User: The target is a GST N-terminal domain-containing protein from Peronosporaceae, possibly just one domain of it, and the design is a 63-residue minibinder.

Target: MSTPAPLPQLYIYDHCPFCCRARVALGLKQVKYDVLFLANHDEATPIALVGSKQAPILVPVGEKPFPESWDIVSYVDTHYGGAPILKEASGREDLGKWIDTAMPLLVTLYLPRFHAAPLPEFTLRESRDYFKAKKEKSFGSFSDNIAKSPELVAQVNQLLLQLEPMLHSNHSVNAELSYDDLDLFGRLRGLTLVKGVEWPAKVRAFLEFFSEAGDVPLYDNVVKI

Starting binder: MKVADIEIKFKGIVENPEFINSAIKKELFREIYKGVTEEQLEKKAEKLIKKYNVESITITYER

Modelled complex:
Amino acid sequence: MSTPAPLPQLYIYDHCPFCCRARVALGLKQVKYDVLFLANHDEATPIALVGSKQAPILVPVGEKPFPESWDIVSYVDTHYGGAPILKEASGREDLGKWIDTAMPLLVTLYLPRFHAAPLPEFTLRESRDYFKAKKEKSFGSFSDNIAKSPELVAQVNQLLLQLEPMLHSNHSVNAELSYDDLDLFGRLRGLTLVKGVEWPAKVRAFLEFFSEAGDVPLYDNVVKI
Amino acid sequence: MKVADIEIKFKGIVENPEFINSAIKKELFREIYKGVTEEQLEKKAEKLIKKYNVESITITYER
Repeated sequence: MSTPAPLPQLYIYDHCPFCCRARVALGLKQVKYDVLFLANHDEATPIALVGSKQAPILVPVGEKPFPESWDIVSYVDTHYGGAPILKEASGREDLGKWIDTAMPLLVTLYLPRFHAAPLPEFTLRESRDYFKAKKEKSFGSFSDNIAKSPELVAQVNQLLLQLEPMLHSNHSVNAELSYDDLDLFGRLRGLTLVKGVEWPAKVRAFLEFFSEAGDVPLYDNVVKI
Repeated sequence: MKVADIEIKFKGIVENPEFINSAIKKELFREIYKGVTEEQLEKKAEKLIKKYNVESITITYER
């Protein structure tokens, strides 16, 4: 009987777009690793690991824990799965303008839905309360933002139609696999909780590709609101 | 289905409770994201109780 070799550990919140970057990178590089879900109100664990409350946190085998999603992506790409496969972010102006326009709408829609969804970071009432209190200070009342949803969803649907021709393929933002893919996947995933979002075919295919590649489930079968 | 809470009770002091907790949650939430019934989720939890040798897994549903 042999003891299994230790694995890298990734501390995450399931909903977090930054955590999605790390999860997709690990999946693309075919890394076996352990997922450790933080309770959303848990300050002690991340502080003990990296000195502050944040996620994602990677603990490589035999190495010190470290945070910052893009640092984790770079580490994963260069240290696992052979040669690096990810190009740097493109700096595309069209994509940057799209993100700047879309993100206030996306955040308004998905934060109240993260709070309501059955997620591993919210299996304790204290975590739900912590998240709501913290996010409402910065982003407004969750109930008010849900009430605005039909108008915001209509705007998001138009933005998704604009996004579709910006994608190089069903599987990529640019001609080559890049940080832009991981960034966009993380920004869009939460919208799968939102009732009434209409996914253009290419954008939907993009989401499904990176969900499978990163082993990051979409929320399609969770009750949408 | 709306899950309000998942509580995992151990049979005493265990070496890596955070790891076991996360491994169980990973499997349960994968089923939740597939849209399984409450009955199917409870059956999965029963298998996980045996697999990880925990005392209980209690799922509280939001009504």

How does this binder sit on the target?

Advisor: All structures and binding effects here are computed predictions, not measurements. The binder mainly uses its first helix. Its F19 lies against target D34 and L36, its S22 hydrogen-bonds to the backbone of target F37, and its K25 reaches target F37, P120 and T123. Binder F29 covers the target loop at P118, L119, P120 and T123, with binder I32 also against P118.

Further along, binder R30 forms a salt bridge with target D215, while binder Y33 hydrogen-bonds to target D14 and rests among L119, P217, Y219 and V222. Outside the helix, binder V3 meets target P118 and R128, and binder I6 meets target T123.

User: With that as the baseline, what do the binder changes E18N and R30M do?

Advisor: They give a large predicted loss. Methionine cannot replace the salt bridge from binder R30 to target D215, whereas binder E18 only grazes target L36. The missing bridge is a plausible cause, but the changes come together and the candidate cannot be placed reliably.

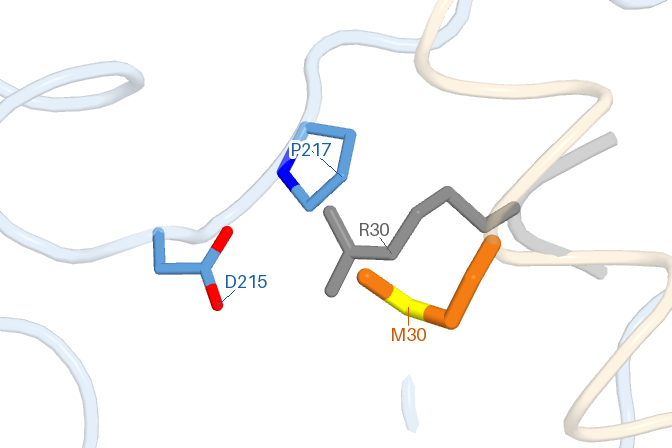
R30M is shown near target D215 and P217, with the old side chain gray, the new one orange and target residues blue. Dashes in these pictures mark polar contacts in a single prediction; only those that persist from model to model count as bonds in the text.

User: What about K2N?

Advisor: K2N is favored by the calculation and becomes the baseline. In the binder's opening loop, K2 has no stable partner, and N2 only brushes target P118 and V223. Elsewhere, binder Y33 leaves target D14 and L119 and hydrogen-bonds to the P118 backbone, while the backbone of binder K34 bonds to target N221. The gain may come from this rearrangement, since the asparagine's own contacts explain little.

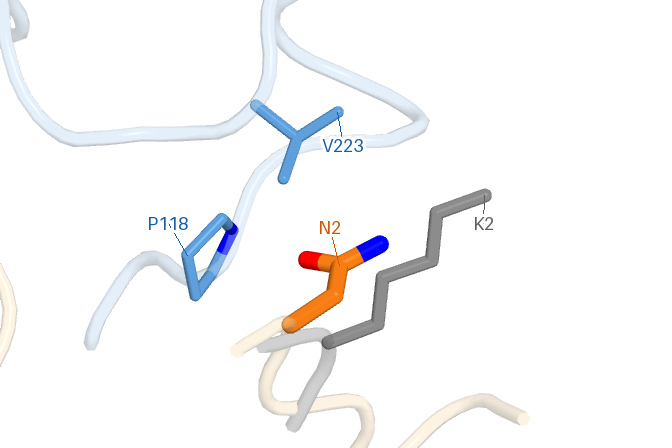
K2N is shown beside target P118 and V223.

User: How does R30E with Y33R fare?

Advisor: The pair is strongly disfavored, with no dependable binding geometry predicted. Binder E30 would put a negative charge near target D215, and binder R33 would replace an aromatic ring with a charged group against target P217, Y219 and V222. Either could be costly.

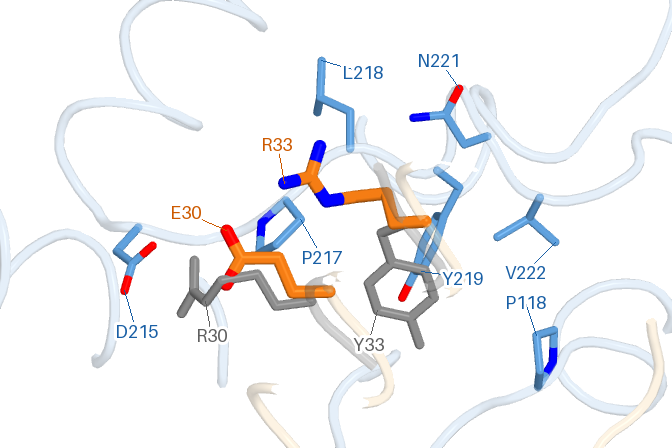
Y33R and R30E appear with target P118, D215, P217, Y219 and V222.

User: And D5W with E18N?

Advisor: The predicted loss is large, and the binder's placement is uncertain. Binder D5, on the first strand, lies against target T123, where tryptophan may be too bulky. Binder E18 lightly contacts target Y11, L36 and T45. Since E18N also appears in an earlier losing pair, the tryptophan cannot be singled out.

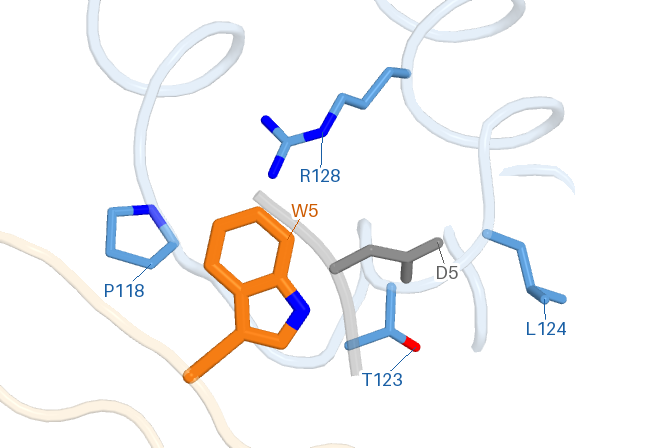
D5W is overlaid on the baseline pose near target P118, T123, L124 and R128.

User: What happens with F19K and Y33F?

Advisor: The prediction is essentially unchanged, so the baseline stays. Binder K19 gives up target L36 but forms a salt bridge with D34. Binder F33 loses the hydrogen bonds to target P118 and N221, yet keeps a ring against P217 and Y219 and picks up D14 and L119. Each change may be tolerated, or their effects may cancel.

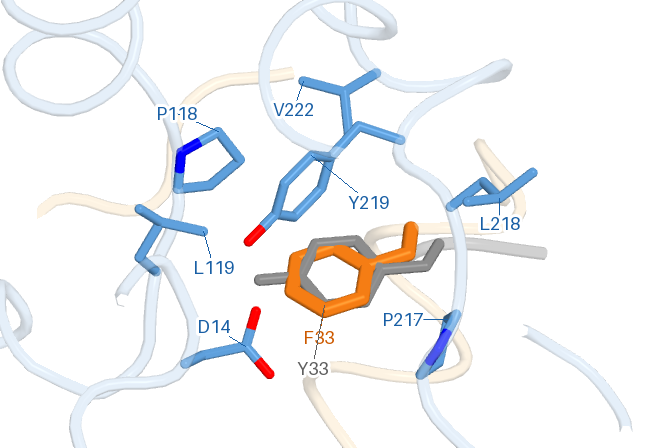
Y33F is shown among target D14, P118, L119, P217, Y219 and V222.

User: What does K34Q do alone?

Advisor: It brings a large predicted loss. The backbone of binder K34 hydrogen-bonds to target N221, which Q34 merely skims. Binder Y33 also switches its hydrogen bond from target P118 back to D14, and binder K25 loses target F37. Glutamine has the same backbone as lysine, so the effect is probably indirect, perhaps through how the helix sits.

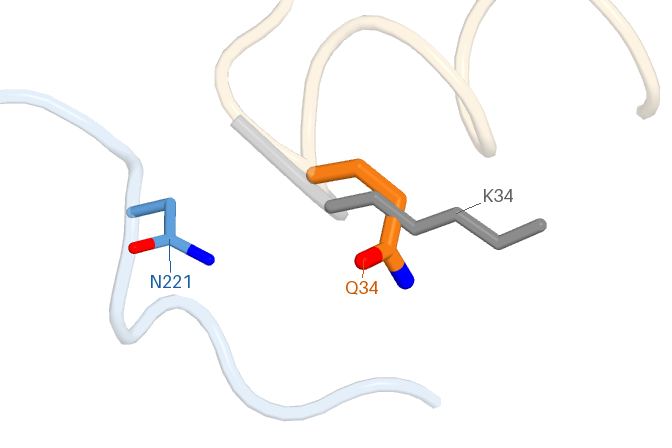
K34Q is shown next to target N221.

User: How about E18R with K25I?

Advisor: This candidate comes out about level and is not carried forward. Binder R18 makes fuller contact than glutamate with target Y11, L36 and T45, adding a salt bridge to D42 and a hydrogen bond to T45. Binder I25 stays against target F37 and P120 but loses lysine's hydrogen bonds to P120 and T123. Even with new hydrogen bonds from the binder's first strand, the exchange yields no clear predicted benefit.

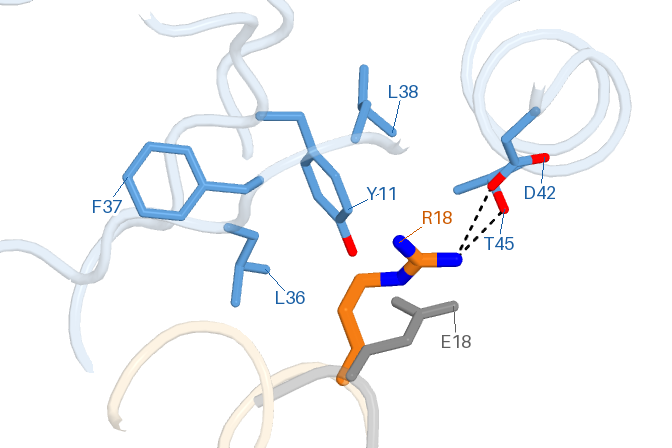
E18R appears with target Y11, L36, D42 and T45.

User: And R30K together with Y33F?

Advisor: The calculation strongly disfavors them and settles on no reliable arrangement. Binder K30 keeps the positive charge, but lysine is shorter than arginine and may pair less well with target D215. Binder F33 lacks the hydroxyl for bonding to target P118. Because Y33F is tolerated alongside F19K, suspicion falls on R30K, though no candidate isolates it.

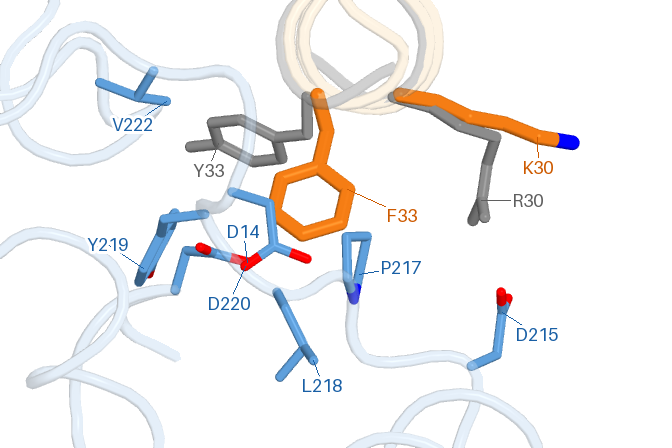
Y33F and R30K are overlaid on the baseline pose near target D14, D215, P217, Y219 and V222.

User: What if the only change is Y33L?

Advisor: A large loss is predicted. Binder L33 touches target L119 and Y219 but gives up P217, V222 and the hydrogen bonds to P118 and N221. The whole binder shifts, separating its F19, S22 and K25 from target D34, L36 and F37, respectively. This suggests that an aromatic ring here helps seat the entire helix.

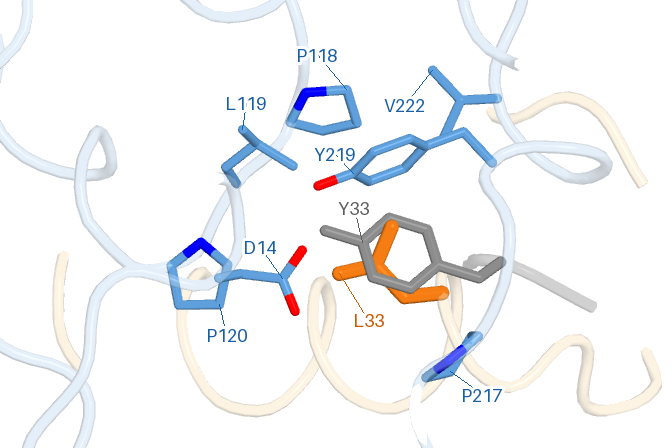
Y33L is shown among target P118, L119, P217, Y219 and V222.

User: How do A4I and K26I compare with the baseline?

Advisor: They are heavily disfavored. The backbone of binder A4 hydrogen-bonds to target R128, whereas I4 only brushes R128 and the target stretch from F122 to R125. Binder I26 sits more firmly than lysine against target F37, but binder K25 loses that residue, and binder Y33 loses its bond to target P118. The isoleucines may disturb more than they add, though their shares cannot be separated.

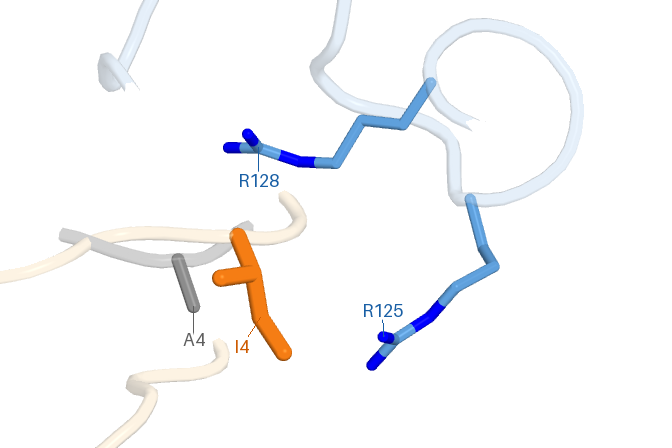
A4I is shown beside target R125 and R128.

User: What about F29I with K34Q?

Advisor: The result is a large predicted loss, without a trustworthy model of the complex. Isoleucine may cover the target loop around P118 and P120 less well than the ring of binder F29. However, K34Q is strongly disfavored by itself, so this says little about F29I.

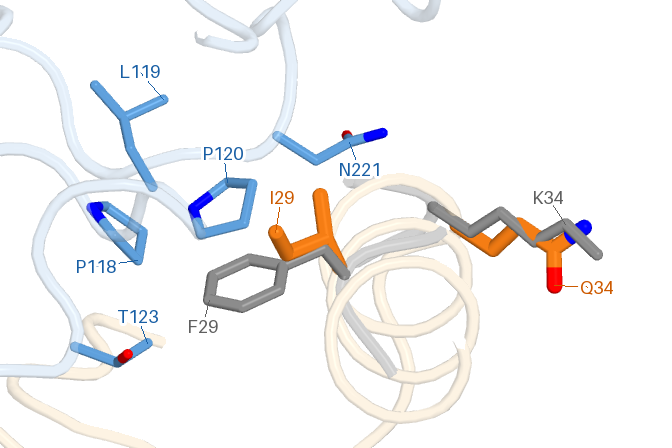
F29I and K34Q are overlaid on the baseline pose with target P118, L119, P120, T123 and N221.

User: And S22E with R30E?

Advisor: This pair falls far below the baseline in the calculation, and its position is unresolved. The small binder S22 fits against target L36 and bonds to the F37 backbone, where glutamate might be crowded. Binder E30 would again face target D215 with a like charge. Either or both could be responsible.

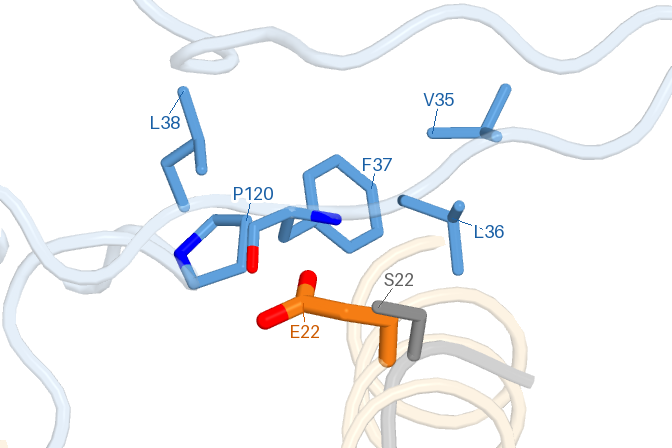
S22E is overlaid on the baseline pose near target V35, L36, F37, L38 and P120.

User: What comes of F19L and K25L?

Advisor: They give a predicted gain, and both join N2 in the baseline. Binder L19 keeps the contacts with target D34 and L36. Binder L25 sheds lysine's hydrogen bonds but still lies against target F37, P120 and T123, and binder K26 now rests against F37 too. Leucine plausibly suits that largely nonpolar patch, and unlike the earlier isoleucine it retains target T123. Still, the credit belongs to the pair.

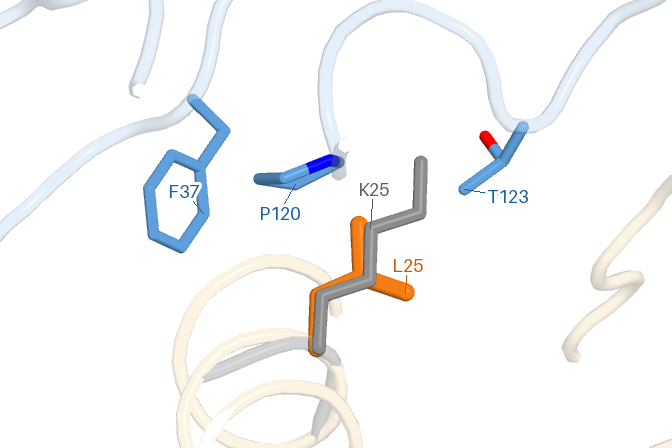
K25L is shown with target F37, P120 and T123.

User: How does Y33Q fare on that baseline?

Advisor: It is strongly disfavored, and no convincing placement emerges. Glutamine can form hydrogen bonds, but it lacks the broad ring that binder Y33 sets against target P217, Y219 and V222. Taken with the leucine and phenylalanine candidates, this suggests that the ring matters more than the hydroxyl.

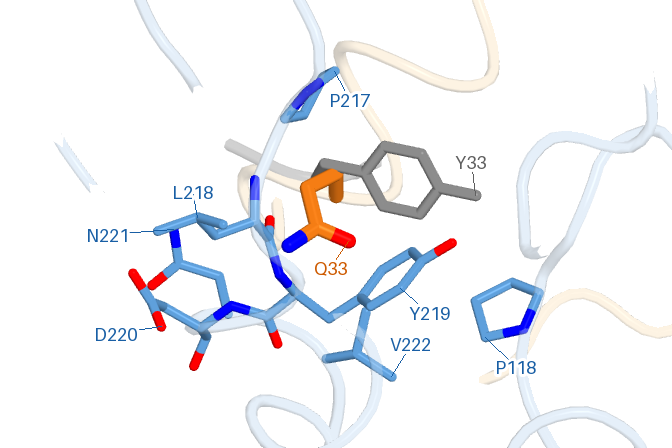
Y33Q is overlaid on the baseline pose among target P118, P217, Y219, N221 and V222.

User: What do D5G and E18M do?

Advisor: The calculation favors them, and both are kept. Where binder E18 only grazes target L36, M18 settles against Y11, L36, L38 and T45. Binder D5 lightly touches target T123 and L124, and G5 keeps just a faint contact with T123. A flexible nonpolar chain filling a mostly hydrophobic patch is the likelier explanation, though glycine may contribute.

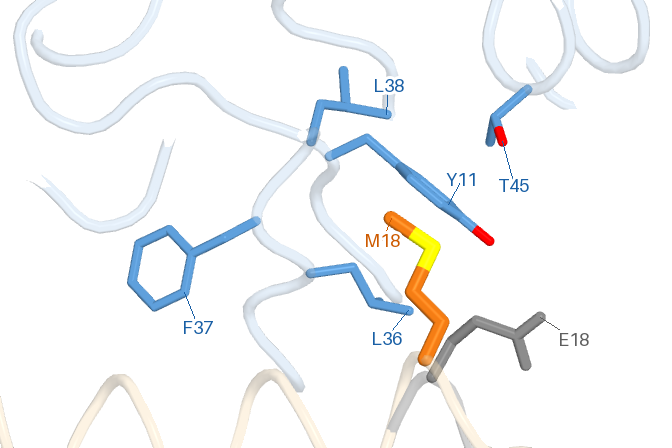
E18M appears with target Y11, L36, F37, L38 and T45.

User: Which design is best overall?

Advisor: The one carrying K2N, D5G, E18M, F19L and K25L. It shows a large predicted gain over the start, and its interface is modelled with confidence.

Final binder: MNVAGIEIKFKGIVENPMLINSAILKELFREIYKGVTEEQLEKKAEKLIKKYNVESITITYER

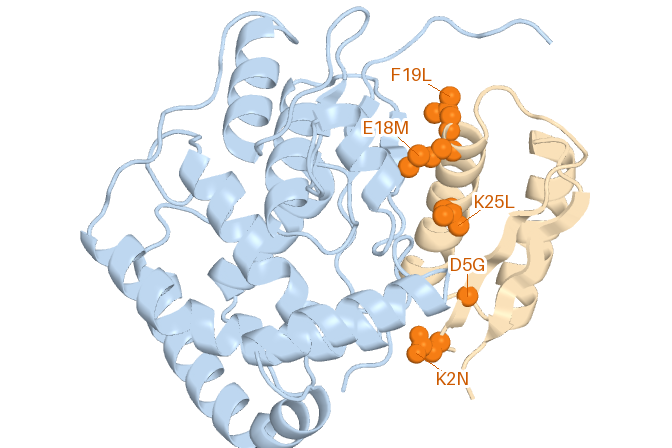
The whole complex is shown with the target pale blue, the binder pale orange and the side chains that differ from the start as orange spheres.

User: So what does this target want from a binder?

Advisor: The predictions favor a helix with a largely nonpolar face. That means methionine at binder position 18 for the patch around target Y11, L36 and L38, and leucines at binder 19 and 25 for target L36, F37 and P120, all supported by paired changes. The clearest preference is an aromatic ring at binder 33, against target P217 and Y219.

The best design also keeps a small S22 by the target F37 backbone, F29 and I32 over target P118, and R30 paired with target D215, although none of these is changed alone. Binder N2 and K34 are each favored in single comparisons, apparently through indirect effects.

The predictions argue against leucine or glutamine at binder 33 and glutamine at 34. Every candidate that replaces binder R30 is also strongly disfavored, even with lysine, as are the pairs that put larger side chains at binder 4, 5 or 22, or asparagine at 18.